A tryptophan in a loop near the C-terminus is the most distinctive residue of the site examined here, on a toxin from Eggerthellaceae. Its prospective partner is a helical minibinder of 87 residues. All structures and binding outcomes below come from computation, not from experiment.

Target sequence: MDRVEVNPRIARRHPEIRADDVLHAWRNAIMLVERSADEAPDSLLVAVGFDSRGRLLEMVAVSTGIDSVHVFHAMTPPSKKTMKEMRWVR

Starting binder: DEIEKFYRIADIFRRVYGKLPSKYKSILIRKLIEEFKKVKGPPTPRELMEIIMKVFKEVNDYAKSRGEEGSEILNQFLRELWDIFND

The two are predicted to dock like this:
């Protein structure tokens, strides 16, 4: 079972994105990559998925346990930088 | 541009998805996820289009077998896509 915690700052910074939108998109991600970060104590996970309203969200999370994550960033649509970083153009 | 085509296909999906009867929305997303797991890496615009069309057809066929509205959903998606690939 995956535990997904959604940081409430997402909805504050992006009122069009609710916590349940993020939860749905994360659990149903179509793309998930792990990113090593030099300054981060844990691995970053970058994901793209469809939310319950059919929008494509980019999300960033940290692993908080074996089957748990904390999502601290979400936006829609995914940025062009994120799309290129995930090699969607190559 | 491939990224622009990707965004336009995703936007068409969002608009058509919003018109689906709610009982088919979760089924369609589940089928999309299953198909996307088969793709190595991020999908190209062609792969995105092909997967979405396949899944819509599957959901459409299921709805028709139950005597429910189905073909309008797929036809609207096809019409919107035609504009992207024919300029």
């Amino acid at each position: 079972m995956d535990r997904v915690e959604v940081n409430p700052r997402i909805a504050r910074r992006h009122p069009e994105i609710r916590a349940d939108d993020v939860l749905h998109a994360w659990r149903n991600a179509i793309m998930l990559v792990e990113r090593s970060a030099d300054e981060a104590p844990d691995s970053l996970l970058v994901a793209v998925g469809f939310d319950s309203r059919g929008r494509l969200l980019e999300m960033v999370a940290v692993s908080t346990g074996i089957d748990s994550v904390h999502v601290f960033h979400a936006m829609t649509p995914p940025s062009k930088k994120t799309m290129k970083e995930m090699r969607w153009v190559r | 541009d491939e990224i622009e085509k990707f965004y336009r296909i995703a936007d068409i999906f969002r608009r058509v998805y919003g018109k689906l009867p709610s009982k088919y929305k979760s089924i369609l997303i589940r089928k999309l996820i299953e198909e996307f797991k088969k793709v190595k890496g991020p999908p190209t615009p062609r792969e995105l289009m092909e997967i979405i069309m396949k899944v819509f057809k599957e959901v459409n066929d299921y709805a028709k077998s139950r005597g429910e509205e189905g073909s309008e959903i797929l036809n609207q998606f096809l019409r919107e896509l035609w504009d992207i690939f024919n300029d």

Each step alters the parent sequence, meaning the best design so far. Replacements always refer to the binder, and the residues they touch belong to the target.

## Step 1: positions 13 and 17

Phe13→Trp + Tyr17→Gln alters the first helix of the starting design, which has no reliable placement on the target. With this pair introduced, predicted binding weakens. The variant also lacks a reliable placement, so contacts cannot explain the loss.

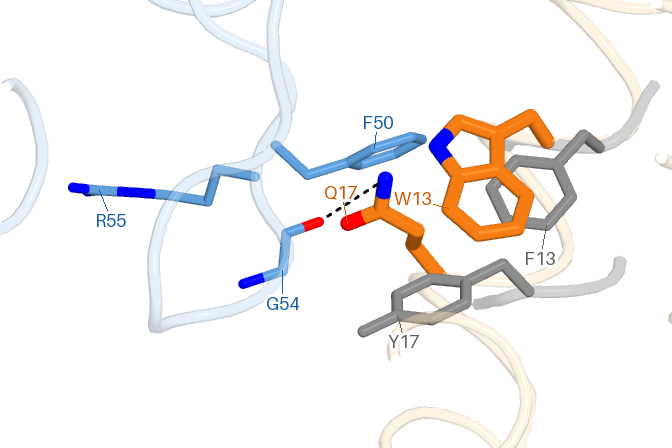
Phe13→Trp + Tyr17→Gln near target Phe50, Gly54 and Arg55, with the old binder laid onto the new pose (old side chains gray, new orange, target blue). Throughout, dashed lines are the polar contacts of just the one model drawn; the discussion ignores those that don't recur across predictions.

## Step 2: positions 3 and 6

Ile3→Val + Phe6→Val shrinks two first-helix side chains with no assignable contacts. The computed verdict is a large improvement, and this variant becomes the parent sequence. Val3 rests against Lys80, Met83 and Val89, and Val6 against Met83 and Trp88. Compact hydrophobic groups probably let the helix approach closely, although neither replacement can be credited alone.

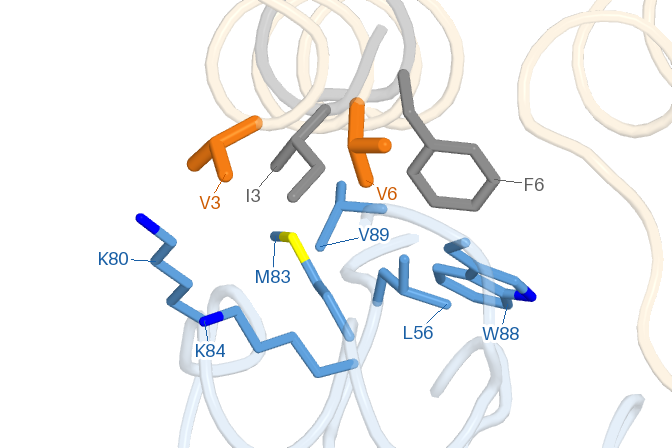
Ile3→Val + Phe6→Val beside target Lys80, Met83, Trp88 and Val89.

## Step 3: positions 6 and 48

Val6→Phe + Leu48→Phe enlarges two neighbors of Trp88, one also touching Met83 and the other lying in the third helix. The resulting complex is expected to be less stable. Both rings reach Leu56, and Phe48 meets Ile30, but binder Glu2 loses Val89 and Arg90, and binder Tyr7 loses Met83. The extra bulk may displace the first helix.

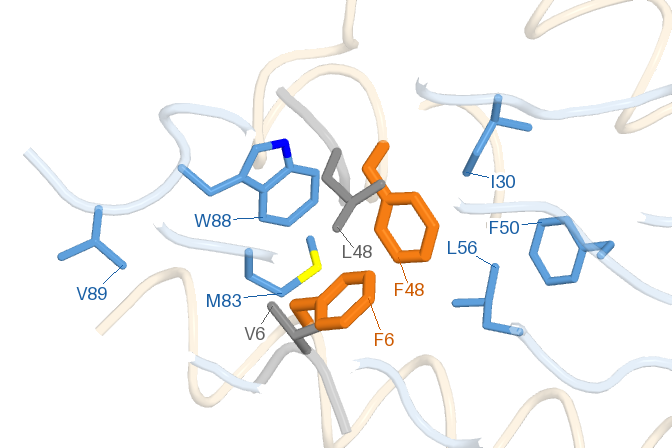
Val6→Phe + Leu48→Phe among target Ile30, Leu56, Met83 and Trp88.

## Step 4: positions 7 and 13

In Tyr7→Trp + Phe13→Val, the outgoing tyrosine touches Pro77 and Met83 and hydrogen-bonds to the Pro78 backbone, while the phenylalanine covers Phe50 and Gly54. Predicted binding improves greatly, and both replacements enter the parent sequence. Trp7 keeps the tyrosine's contacts and adds Lys80, Val13 keeps the phenylalanine's, and binder Arg14 gains a backbone hydrogen bond with Gly54. The indole plausibly covers more surface while the valine lets the helix settle.

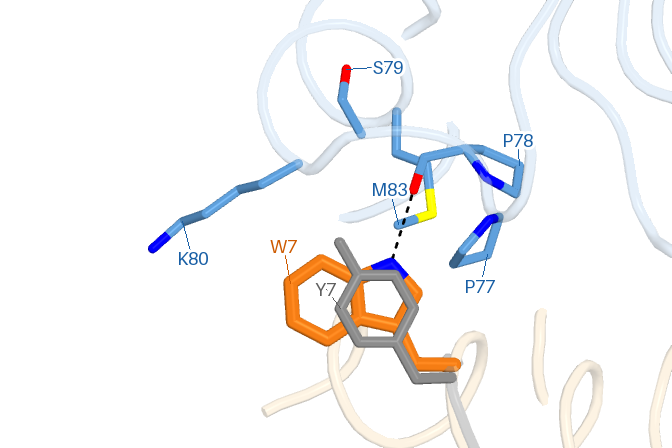
Tyr7→Trp beside target Pro77, Pro78, Lys80 and Met83.

## Step 5: positions 33 and 48

Ile33→Asn + Leu48→Trp replaces a second-helix contact with His24 and Asn28, and the leucine lying against Phe50 and Trp88. Modelled binding is much worse, and the pose shifts. Asn33 hydrogen-bonds to His24, but Trp48 touches only Ile30, and the binder's N-terminus loses Lys80 and Val89. A polar bond apparently cannot repay the lost packing.

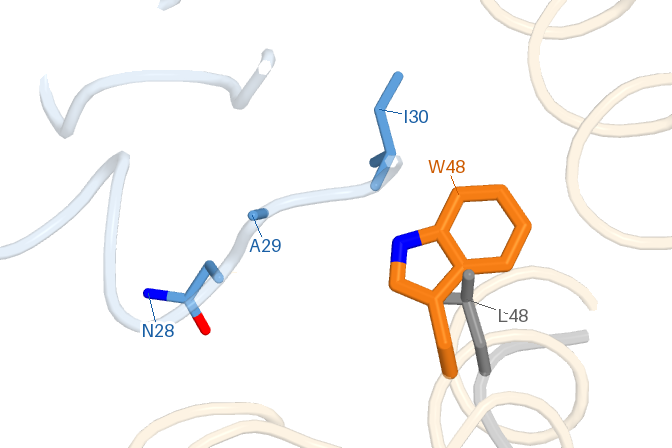
Leu48→Trp near target Asn28 and Ile30, with the old binder laid onto the new pose.

## Step 6: positions 6 and 17

Val6→Phe + Tyr17→Asn changes the valine against Met83 and Trp88 and the first-helix tyrosine against Arg53 and Gly54. The complex is predicted to be far less stable, with no dependable pose. Crowding at position 6 and lost aromatic cover at position 17 could both contribute.

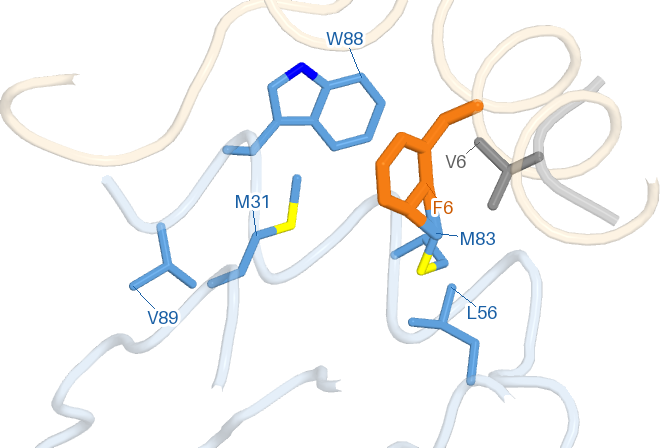
Val6→Phe near target Leu56, Met83 and Trp88.

## Step 7: positions 14 and 36

Arg14→Ser + Phe36→Ser affects an arginine that lies along Arg55 and a second-helix ring on Ile30 and Phe50. Computed binding weakens sharply, and the placement becomes uncertain. Serine is probably too small and polar to cover either surface.

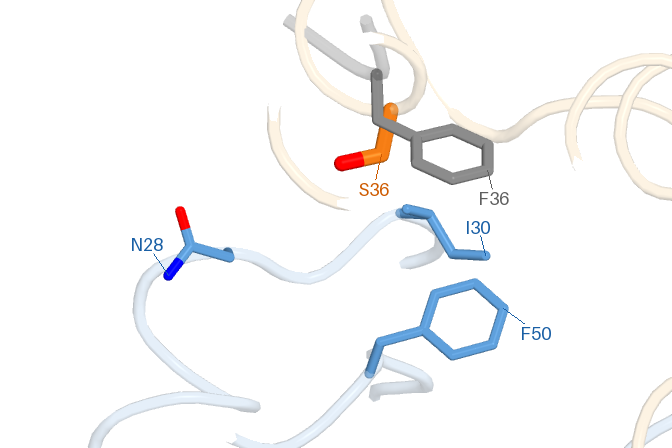
Phe36→Ser near target Asn28, Ile30 and Phe50.

## Step 8: positions 33 and 36

Ile33→Val + Phe36→Tyr trims the contact with His24 and Asn28 and adds a hydroxyl by Ile30 and Phe50. Predicted binding is much worse, and no credible pose remains. Burying a hydroxyl against this nonpolar patch may be costly.

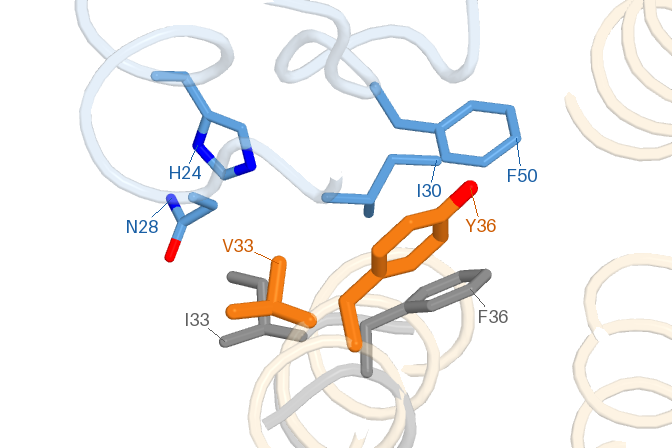
Ile33→Val + Phe36→Tyr near target His24, Asn28, Ile30 and Phe50, with the variant laid onto the earlier pose.

## Step 9: positions 36 and 45

Phe36→Tyr + Pro45→Thr pairs the same hydroxyl with replacement of a third-helix proline that only grazes Trp88 and Val89. A far less stable complex is expected, again without a clear placement. The tyrosine is suspect because it recurs, although proline may also help start its helix.

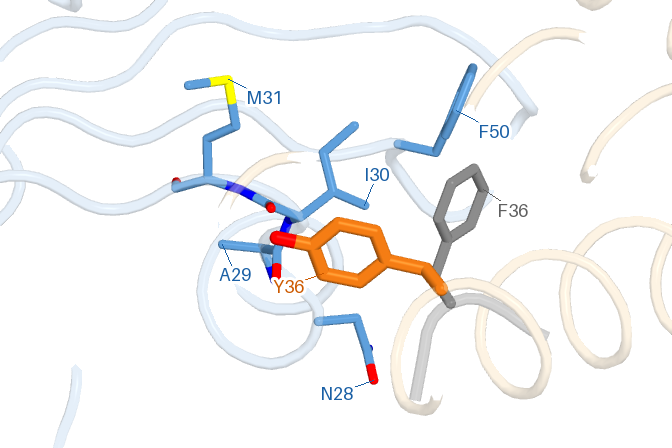
Phe36→Tyr near target Ile30 and Phe50, with the variant laid onto the earlier pose.

## Step 10: positions 10 and 33

Ala10→Arg + Ile33→Val changes a first-helix methyl group against Leu56 and the isoleucine on His24 and Asn28. Predicted binding falls steeply. The binder docks differently, with Arg10 at Asn28, Phe50 and Asp51, and Val33 at Pro78 and Met83. The original arrangement probably lacks room for a long, charged side chain.

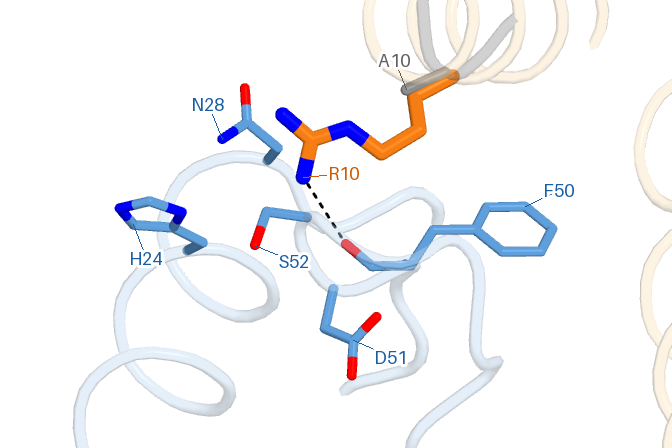
Ala10→Arg near target Asn28, Phe50 and Asp51, with the old binder laid onto the new pose.

## Step 11: positions 2 and 45

Glu2→Leu + Pro45→Lys replaces a glutamate touching Val89 and the proline skimming Trp88 and Val89. The computed result is far worse, with no trustworthy pose. Such modest contacts do not explain the loss, though added net positive charge near Arg90 might contribute.

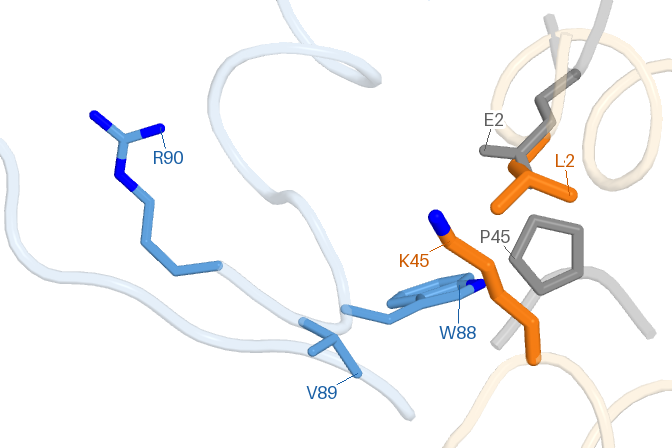
Glu2→Leu + Pro45→Lys near target Trp88, Val89 and Arg90.

## Step 12: positions 13 and 17

Val13→Phe + Tyr17→Asn alters the residues covering Phe50, Arg53 and Gly54. Modelled stability drops greatly, and the pose is unresolved. Glycine leaves its backbone exposed, a flat surface that tyrosine probably covers better than asparagine, while the restored phenylalanine may hold the helix away.

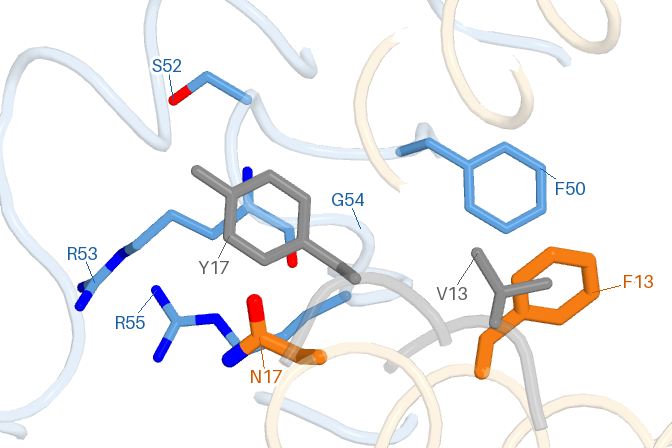
Val13→Phe + Tyr17→Asn near target Phe50, Arg53 and Gly54.

## Step 13: positions 2 and 6

Glu2→Trp + Val6→Ile enlarges the residues facing Val89, Met83 and Trp88. Binding is predicted to weaken greatly, leaving no reliable contacts. As in step 11, losing the glutamate may matter, but this pair cannot establish that.

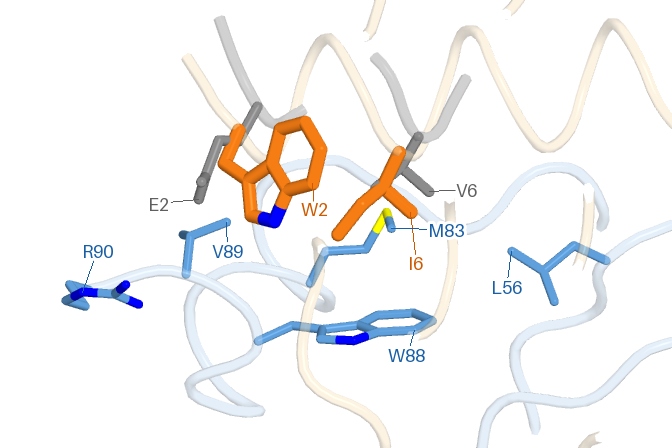
Glu2→Trp + Val6→Ile near target Met83, Trp88, Val89 and Arg90.

## Step 14: positions 17 and 36

Tyr17→Lys + Phe36→Trp replaces the rings on Arg53 and Gly54 and on Ile30 and Phe50. The predicted outcome is much worse, with the placement in doubt. Lysine may be repelled by Arg53 and Arg55, and tryptophan may overfill its space.

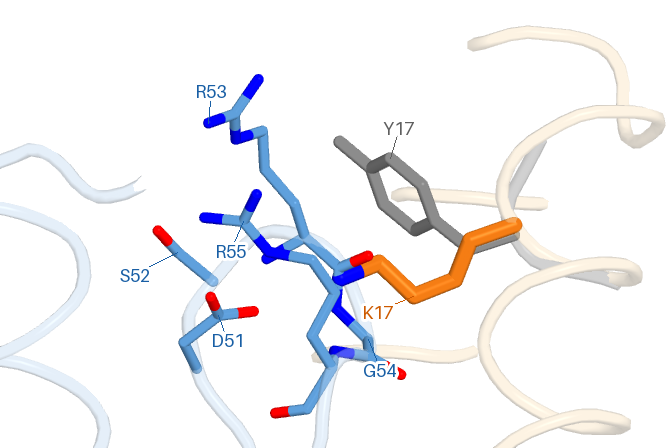
Tyr17→Lys near target Arg53, Gly54 and Arg55, with the variant laid onto the earlier pose.

## Step 15: positions 14 and 36

Arg14→Ile + Phe36→Leu puts branched aliphatic groups at the contacts with Arg55, Ile30 and Phe50. The complex is expected to be far less stable, and no convincing pose emerges. Hydrophobicity alone seems insufficient, perhaps because these side chains lack the necessary reach.

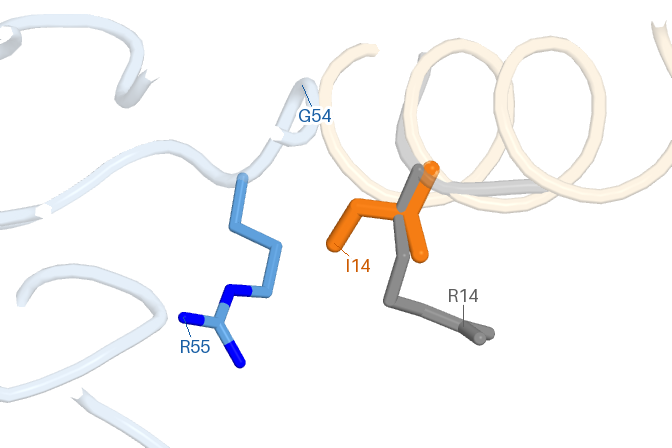
Arg14→Ile near target Gly54 and Arg55, with the variant laid onto the earlier pose.

## Step 16: positions 6 and 36

Val6→Ile + Phe36→Met changes the valine on Met83 and Trp88 and the ring on Ile30 and Phe50. Predicted binding is essentially unchanged, and the parent sequence is retained. Ile6 keeps both partners, and Met36 keeps Ile30 while binder Leu32 takes up Phe50, although the backbone bond to Gly54 disappears. Flexible methionine may adapt where other shapes cannot. The tolerance of Ile6 also points to Glu2→Trp as the likelier cause in step 13.

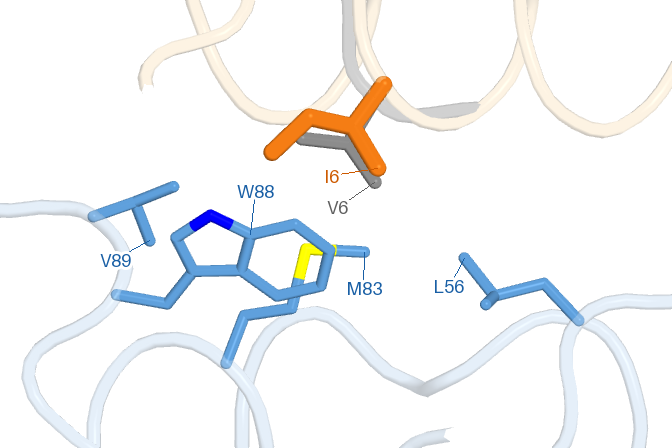
Val6→Ile beside target Leu56, Met83 and Trp88.

## Step 17: positions 7 and 13

Trp7→Leu + Val13→Phe replaces the indole spanning Pro77, Pro78, Lys80 and Met83, and the valine on Phe50 and Gly54. Computed binding is much worse. Leu7 merely brushes Pro78 and Lys80 and cannot donate a side-chain hydrogen bond. Phe13 keeps its partners, but the backbone bond to Gly54 is lost, consistent with the extra bulk holding the helix away. A new salt bridge from binder Glu4 to Lys80 evidently does not compensate.

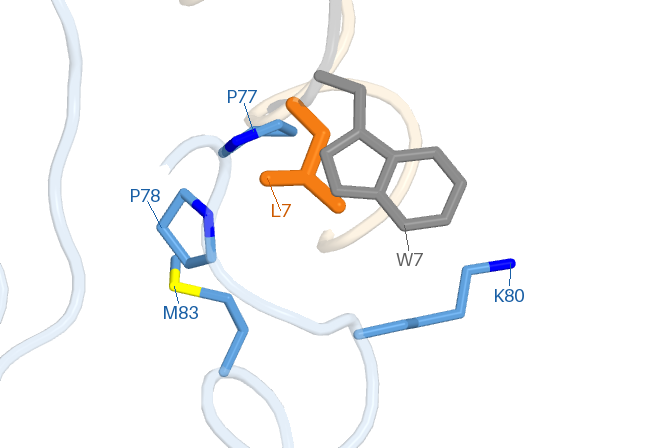
Trp7→Leu near target Pro77, Pro78, Lys80 and Met83.

## What the predictions favor

The best design comes from step 4 and carries Ile3→Val + Phe6→Val + Tyr7→Trp + Phe13→Val. Its predicted binding far exceeds that of the start, and its modelled interface is well defined.

Final binder: DEVEKVWRIADIVRRVYGKLPSKYKSILIRKLIEEFKKVKGPPTPRELMEIIMKVFKEVNDYAKSRGEEGSEILNQFLRELWDIFND

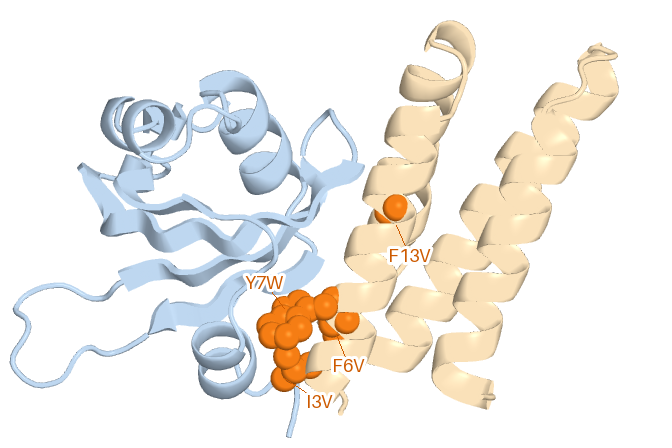
The final complex, with the target pale blue, the binder pale orange and side chains that differ from the start as orange spheres.

Because replacements come in pairs, individual preferences remain inferences. The predictions favor a closely seated first helix, with compact hydrophobic residues at binder positions 3 and 6 against target Met83, Trp88 and Val89, alanine at 10 against Leu56, and valine at 13 against Phe50 and Gly54. Position 7 favors a large aromatic hydrogen-bond donor toward the Pro78 backbone. Binder Arg14 and Tyr17 cover the target from Arg53 to Arg55.

Elsewhere in the binder, Ile33 suits target His24 and Asn28, phenylalanine or possibly methionine at 36 suits Ile30, and Leu48 bridges Phe50 and Trp88. Binder Glu2 and Pro45 are best retained. The models discourage aromatic bulk at positions 6, 13 and 48, added positive charge at 10 and 17, and polar groups at 33 and 36.